The target is an HTH arsR-type domain-containing protein.

Target sequence: MTQLDTNLVNEAAKIYKVLSNSRRISILFFLRNASKEVDVSTIATTLDLAQPVVSKQLGILEKYNLVKHHKHGTHVFYFLNDPDVLSMIDAMIEHVEHTAKEHPTNLY

Starting nanobody, numbered sequentially rather than by an antibody scheme: ELQLVESGGGLVQAGGSLTVSCAASGRTLAIYAVGWSRQAPGKERELVAGIRGAGRTKYADTVKGRFTISRDNAKNTLYLQMNSLKPEDTAMYYCAARVMVGYTTLATYWGQGTQVTVSG

Predicted starting complex, target first:
């Protein structure tokens, strides 16, 4: 590898700007924990956010390929299964938990 | 409200096997990271095994190869299969779930625990 692609660096920077939002991070963390795809209403109820707010954040996350969706009838279900995205979220959360010395060491 | 109830603890001889279970109610476990921790007398509670989305699991070094975590979303139940048990595995075993409260607060819901005692 001899040189970094200039567009690669700029695209990565856009992803970090998307991640600099607590609602979007919380949605990613929730989906990272879920064992199945989750409909918008369940995400909204669980995070105590209005459904239009959750839909907007999911749209932004999907635009940058951080989540994906399936439609089943009139319901839209979101999921996060990209191993690169999962690893990035895991590293960030682990770092925050490690430096805060919170009792998350008692649960994965 | 999510409630977690462990069962299946008991007395077992060294080298034996035991399965503990955690029945959840009020909410489905399918949307949470869940796991098992244990606390021996005079010691701090420690992670034993965890499972979360995409089939990812984590085990304490002291139990790797002997313990297996699994969940059955249809039964809303988490399991820990414990093989090749040692006296050092004697502890109260707790089921736990990491639950978002709102979008900023991460809470841990704990069960009451089930005692596992390994003799010999």
């Amino acid at each position: 590898m001899t040189q970094l692609d200039t567009n690669l660096v700029n695209e990565a920077a856009k992803i970090y700007k998307v991640l600099s939002n607590s609602r979007r991070i919380s949605i990613l963390f929730f989906l990272r924990n879920a064992s199945k795809e989750v409909d918008v209403s369940t995400i909204a109820t669980t995070l105590d956010l209005a459904q239009p707010v959750v839909s907007k954040q999911l749209g932004i996350l999907e635009k940058y390929n951080l989540v994906k969706h399936h439609k089943h009838g009139t319901h839209v279900f979101y999921f996060l299964n990209d191993p690169d995205v999962l690893s990035m979220i895991d590293a960030m959360i682990e770092h925050v938990e490690h430096t805060a010395k919170e009792h998350p060491t008692n649960l994965y | 409200e999510l409630q977690l109830v462990e069962s299946g603890g008991g007395l077992v001889q060294a080298g034996g096997s035991l399965t503990v279970s955690c029945a959840a109610s009020g909410r489905t476990l399918a949307i949470y990271a869940v796991g098992w921790s244990r606390q021996a007398p005079g010691k701090e509670r420690e992670l034993v095994a965890g499972i979360r989305g995409a089939g990812r699991t984590k085990y304490a070094d002291t139990v790797k190869g002997r313990f297996t975590i699994s969940r059955d979303n249809a039964k809303n139940t988490l399991y820990l299969q414990m093989n090749s048990l040692k006296p050092e595995d004697t502890a109260m075993y707790y089921c736990a779930a990491r639950v978002m409260v709102g979008y900023t607060t991460l809470a841990t819901y704990w069960g009451q625990g089930t005692q596992v005692t390994v003799s010999g």

All structures and changes in binding described here are computed, not measured.

## Step 1: V34M

What does V34M do in the binder's CDR1?

Predicted affinity decreases, so the starting design remains the parent sequence. V34 only grazes target L107, and the methionine variant cannot be placed reliably on the target. So faint a contact does not explain the loss.

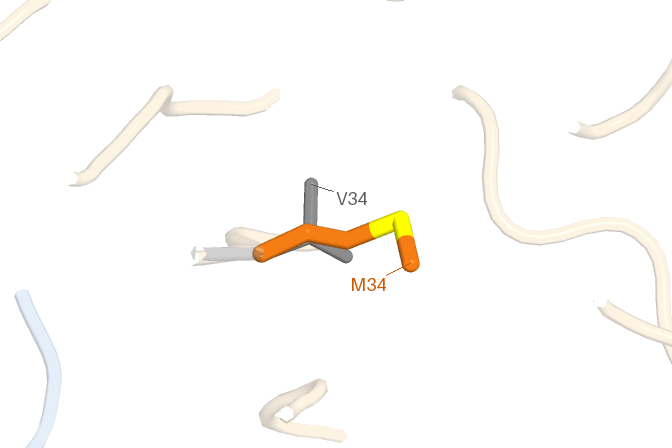
V34M overlaid on the parent's pose, old side chain gray and new orange, with no target residue (blue in other close-ups) near enough to draw. Dashes in these pictures mark polar contacts in a single prediction; a bond that most other predictions lack is treated as absent in the text.

## Step 2: A30H

How does A30H, also in CDR1, fare?

The swap is computed to be unfavorable and is dropped. The backbone of A30 hydrogen-bonds to target S35, whereas the variant has no dependable pose. The larger ring may keep the loop from settling against that residue.

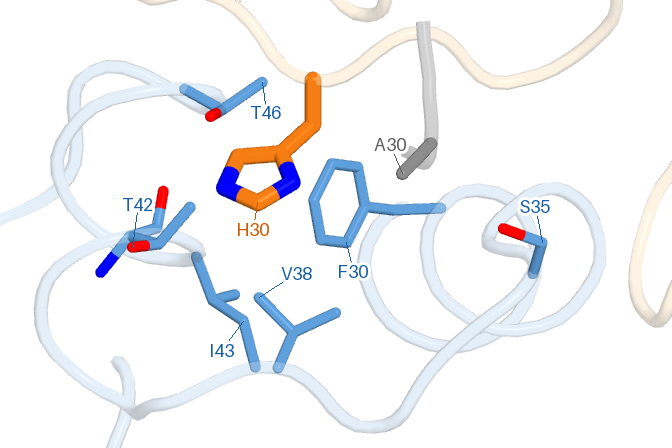
A30H overlaid on the parent's pose, with target F30, S35, T42 and T46.

## Step 3: G53A

What follows when G53A adds a methyl group to CDR2?

Predicted affinity decreases, and glycine stays. G53 makes backbone-to-backbone hydrogen bonds with target R32 and N33; with alanine, the binding mode is uncertain. Such a close approach probably needs glycine's small size or conformational freedom.

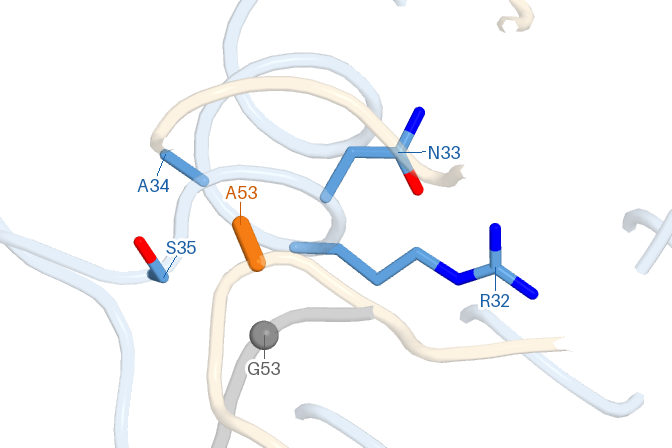
G53A overlaid on the parent's pose, with target R32, N33, A34 and S35.

## Step 4: M100W

What is the effect of M100W in CDR3?

Predicted affinity increases, and W100 joins the parent sequence. Methionine rests against target F29 and L47. Tryptophan keeps both and also reaches target S26, F30 and T46, suggesting that its broad ring covers this largely hydrophobic patch more fully. Elsewhere, binder I31 gains packing against target A34, and binder Y103 against target S26.

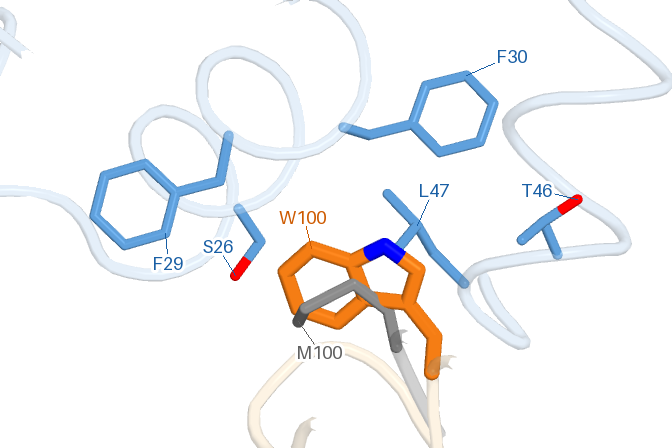
M100W with target S26, F29, F30, T46 and L47.

## Step 5: A33L

How does CDR1 respond to A33L?

Predicted affinity is essentially unchanged, so the parent sequence keeps alanine. Leucine sits against target N33 and Y108, which alanine only brushes, but binder K58 loses its contact with target Y108. The gain and loss may cancel.

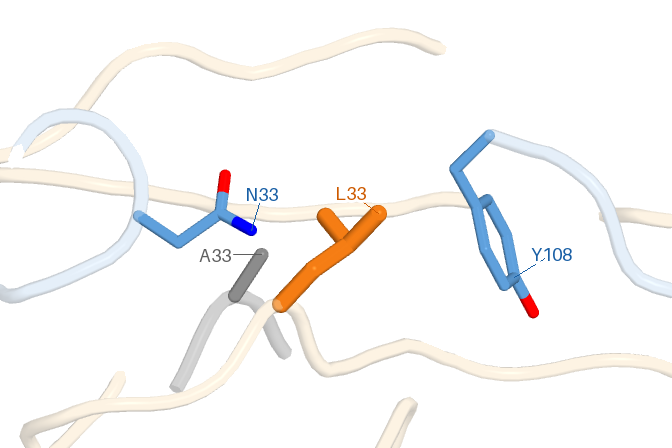
A33L with target N33 and Y108.

## Step 6: R98E

What happens when R98E reverses a charge in CDR3?

The swap is computed to be strongly unfavorable and is set aside. R98 forms a salt bridge with target E97, and both touches target L107 and hydrogen-bonds to its backbone. No convincing pose emerges with glutamate, which would likely be repelled by the acid that arginine pairs with.

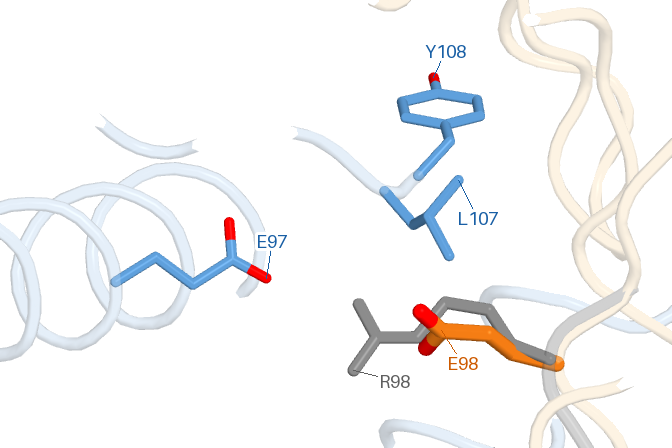
R98E overlaid on the parent's pose, with target E97, L107 and Y108.

## Step 7: G53E

How does G53E in CDR2 compare with the parent sequence?

Predicted affinity decreases sharply, and glycine is retained. In this parent, G53 bonds backbone to backbone with target N33, while the variant's placement is unresolved. Since even alanine is disfavored, limited room or backbone strain is a plausible cause, perhaps compounded by charge.

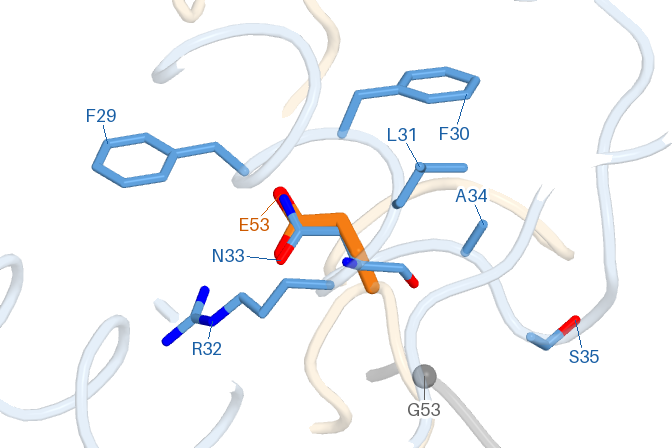
G53E overlaid on the parent's pose, with target residues F29 through S35.

## Step 8: Y103V

What does Y103V do in CDR3?

It brings a large decrease in predicted affinity and is not kept. Y103 lies against target S22, R23, S26, L47 and L49, and its backbone hydrogen-bonds to target S26 and L47. The variant lacks a trustworthy pose, and valine is probably too short to span this surface.

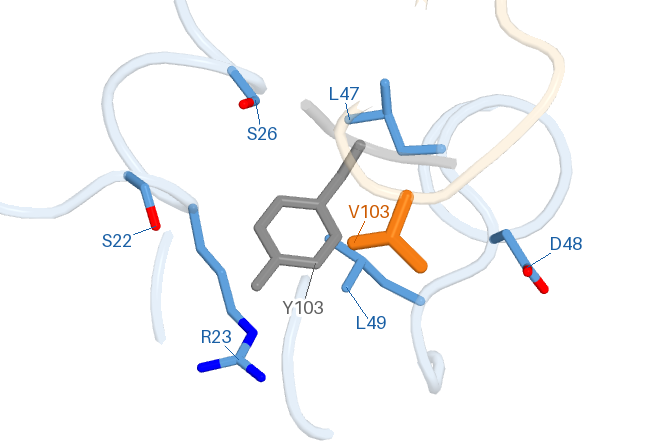
Y103V overlaid on the parent's pose, with target S22, R23, S26, L47 and L49.

## Step 9: A54T

What comes of A54T in CDR2?

Threonine is computed to be unfavorable, so alanine stays. A54 makes only glancing contact with target A34 and S35, and the variant is not placed with confidence. A branched side chain might disturb the loop beside binder G53, but the contacts give no clear explanation.

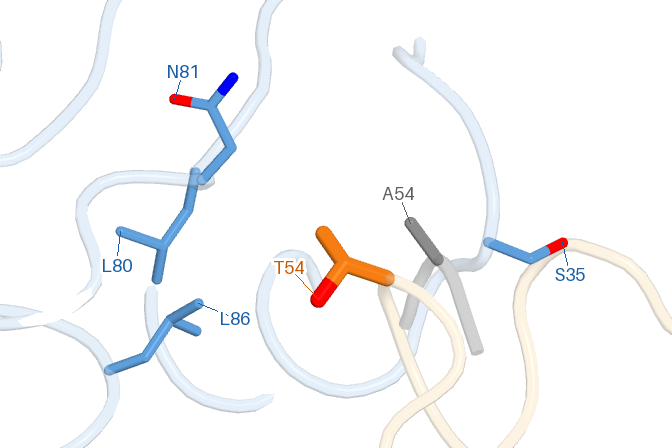
A54T with target S35, L80, N81 and L86.

## Step 10: G102Y

How does the design fare when G102Y adds a ring to CDR3?

Predicted affinity decreases steeply, leaving the parent sequence as it is. G102 skims target T46, L47 and D48; with tyrosine, the complex is poorly defined. Glycine may matter less for its own contacts than for a loop shape that seats binder W100 and Y103.

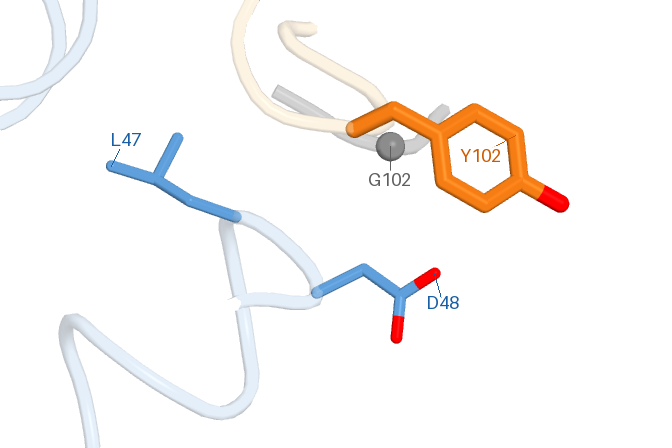
G102Y with target L47 and D48.

## Step 11: R56H

What is the result of R56H in CDR2?

The swap is computed to be favorable and is carried forward alongside W100. R56 forms a salt bridge with target D90, whereas histidine has no consistent target contact, and binder K58 also loses its packing against target Y108. These losses do not account for the gain, but they show that a modelled salt bridge can be dispensable.

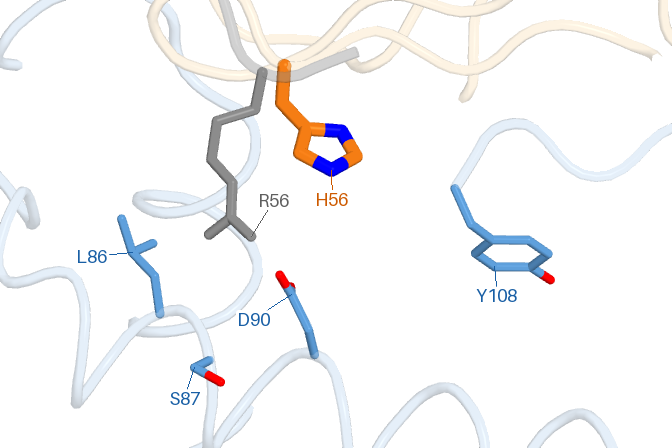
R56H with target L86, S87, D90 and Y108.

## Step 12: W100S

What happens when W100S puts a small polar residue into CDR3?

Predicted affinity decreases greatly, and tryptophan remains. Its ring contacts target S26, F29, F30, T46 and L47, while the serine variant finds no reliable pose. With tryptophan also favored over methionine, this position appears to reward a large hydrophobic surface.

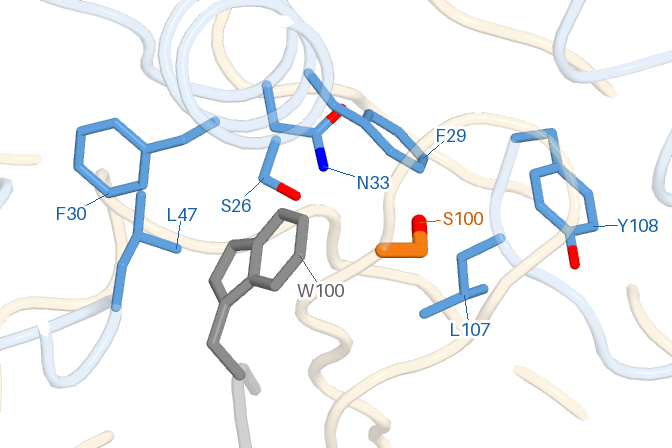
W100S overlaid on the parent's pose, with target S26, F29, F30 and L47.

## Step 13: L29E

How does L29E, which brings an acid into CDR1, affect the design?

Predicted affinity increases markedly, and E29 enters the parent sequence. Leucine has no lasting target contact, but glutamate rests against target T42. Binder Y32 gains packing with target N33 and a hydrogen bond to target E97, and binder R52 gains a hydrogen bond to target N33. Meanwhile, binder A30 gives up its hydrogen bonds to target S35 and its contact with target K36.

E29 forms no salt bridge with the target, so the benefit may come from a repositioning of CDR1 more than from the charge itself.

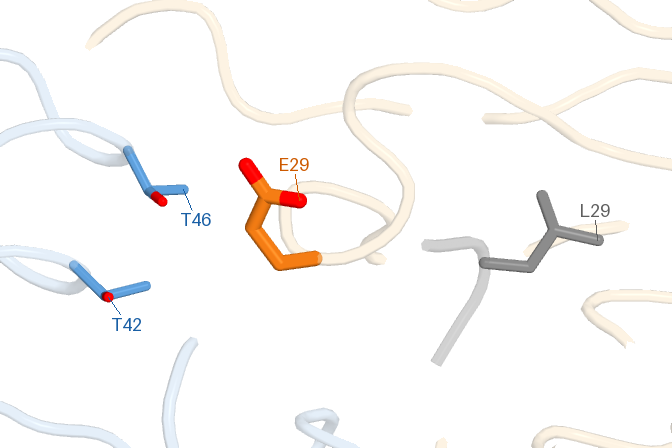
L29E with target T42 and T46, the earlier binder overlaid on the new pose.

## Step 14: Y32N

What does Y32N do in the same loop?

It is computed to be highly unfavorable, so tyrosine is kept. Y32 lies against target N33 and hydrogen-bonds to target E97; asparagine merely brushes the former. Hydrogen bonds from binder R52 to target N33 and from binder H56 to target D90, both present in this parent, also disappear. Asparagine can hydrogen-bond too, but seems to lack the necessary reach and surface.

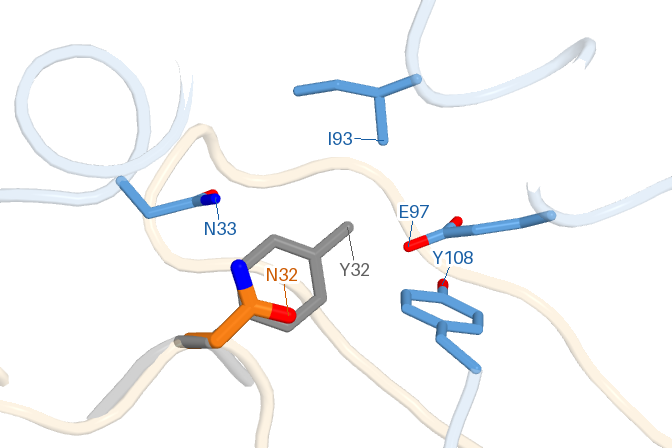
Y32N with target N33, I93, E97 and Y108.

## Step 15: R98E

How does R98E in CDR3 fare now that the parent sequence carries E29 and H56?

Predicted affinity decreases, though less severely than in step 6, and arginine stays. Here R98 pairs with target E97, contacts target N106 and Y108, and hydrogen-bonds to the latter's backbone. Glutamate instead touches target L107 and bonds to its backbone, while binder H56 loses its packing against target D90. The substitute contacts apparently cannot make up for the missing salt bridge.

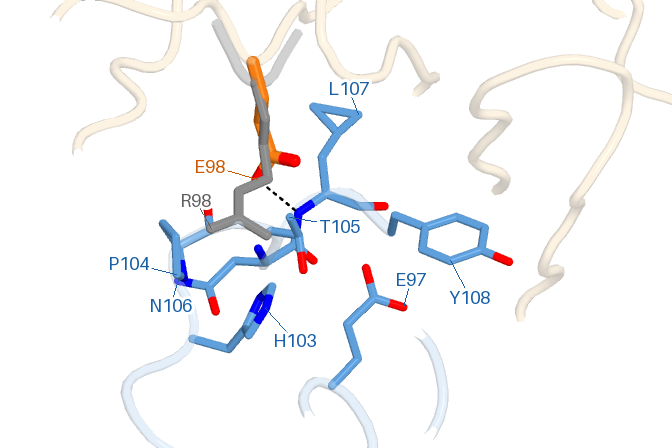
R98E with target E97, N106, L107 and Y108.

## Step 16: Y103V

What does the CDR3 swap Y103V do in this same parent sequence?

Once more, predicted affinity decreases sharply, and the swap is discarded. Valine preserves the backbone hydrogen bonds to target S26 and L47 and still meets target R23 and L49, but loses tyrosine's packing against target S22, S26 and L47. Binder W100 gains contact with target S26, and binder N73 loses contact with target S35. Because the backbone bonds survive, the missing aromatic ring is the likely cause.

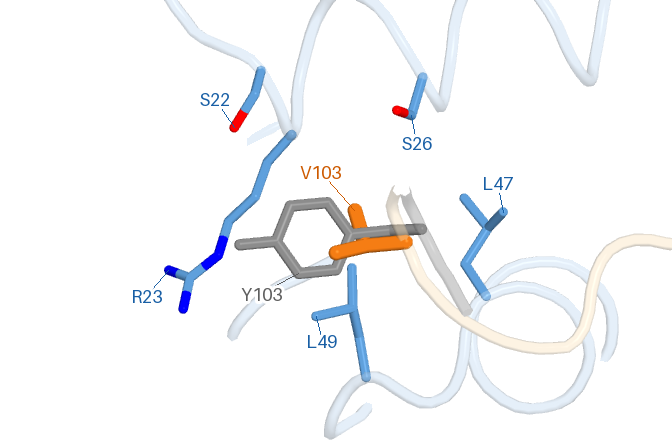
Y103V with target S22, R23, S26, L47 and L49.

## What the predictions favor

The best design in the series carries L29E + R56H + M100W, and its predicted affinity is far higher than that of the starting nanobody.

Its sequence: ELQLVESGGGLVQAGGSLTVSCAASGRTEAIYAVGWSRQAPGKERELVAGIRGAGHTKYADTVKGRFTISRDNAKNTLYLQMNSLKPEDTAMYYCAARVWVGYTTLATYWGQGTQVTVSG

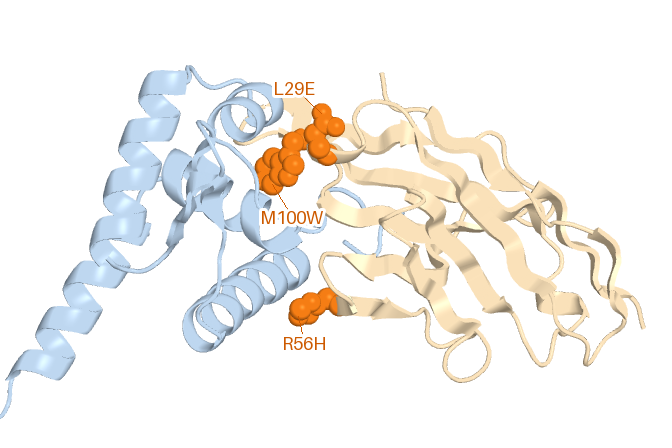
The whole final complex, target pale blue and binder pale orange, with the side chains that differ from the start as orange spheres.

In CDR3, the predictions favor large aromatic side chains: binder W100 against target F29, F30, T46 and L47, and binder Y103 across target S22, R23, S26, L47 and L49. They also favor a long, positive side chain at binder position 98, where arginine pairs with target E97.

In CDR1, they favor glutamate over leucine at position 29, beside target T42, and a tyrosine at 32 that reaches target N33 and E97. In CDR2, glycine is preferred at 53, where the backbone bonds to target N33, and histidine over arginine at 56. Binder R52 forms salt bridges with target D90 and E94 in the final model, though no swap tests it.

The predictions argue against shrinking binder Y32, W100 or Y103, placing an acid at 98, or giving G53 a side chain. Extra bulk at lightly contacting binder positions brings no computed benefit either: it is neutral for A33L, unfavorable for V34M and A54T, and strongly unfavorable for G102Y.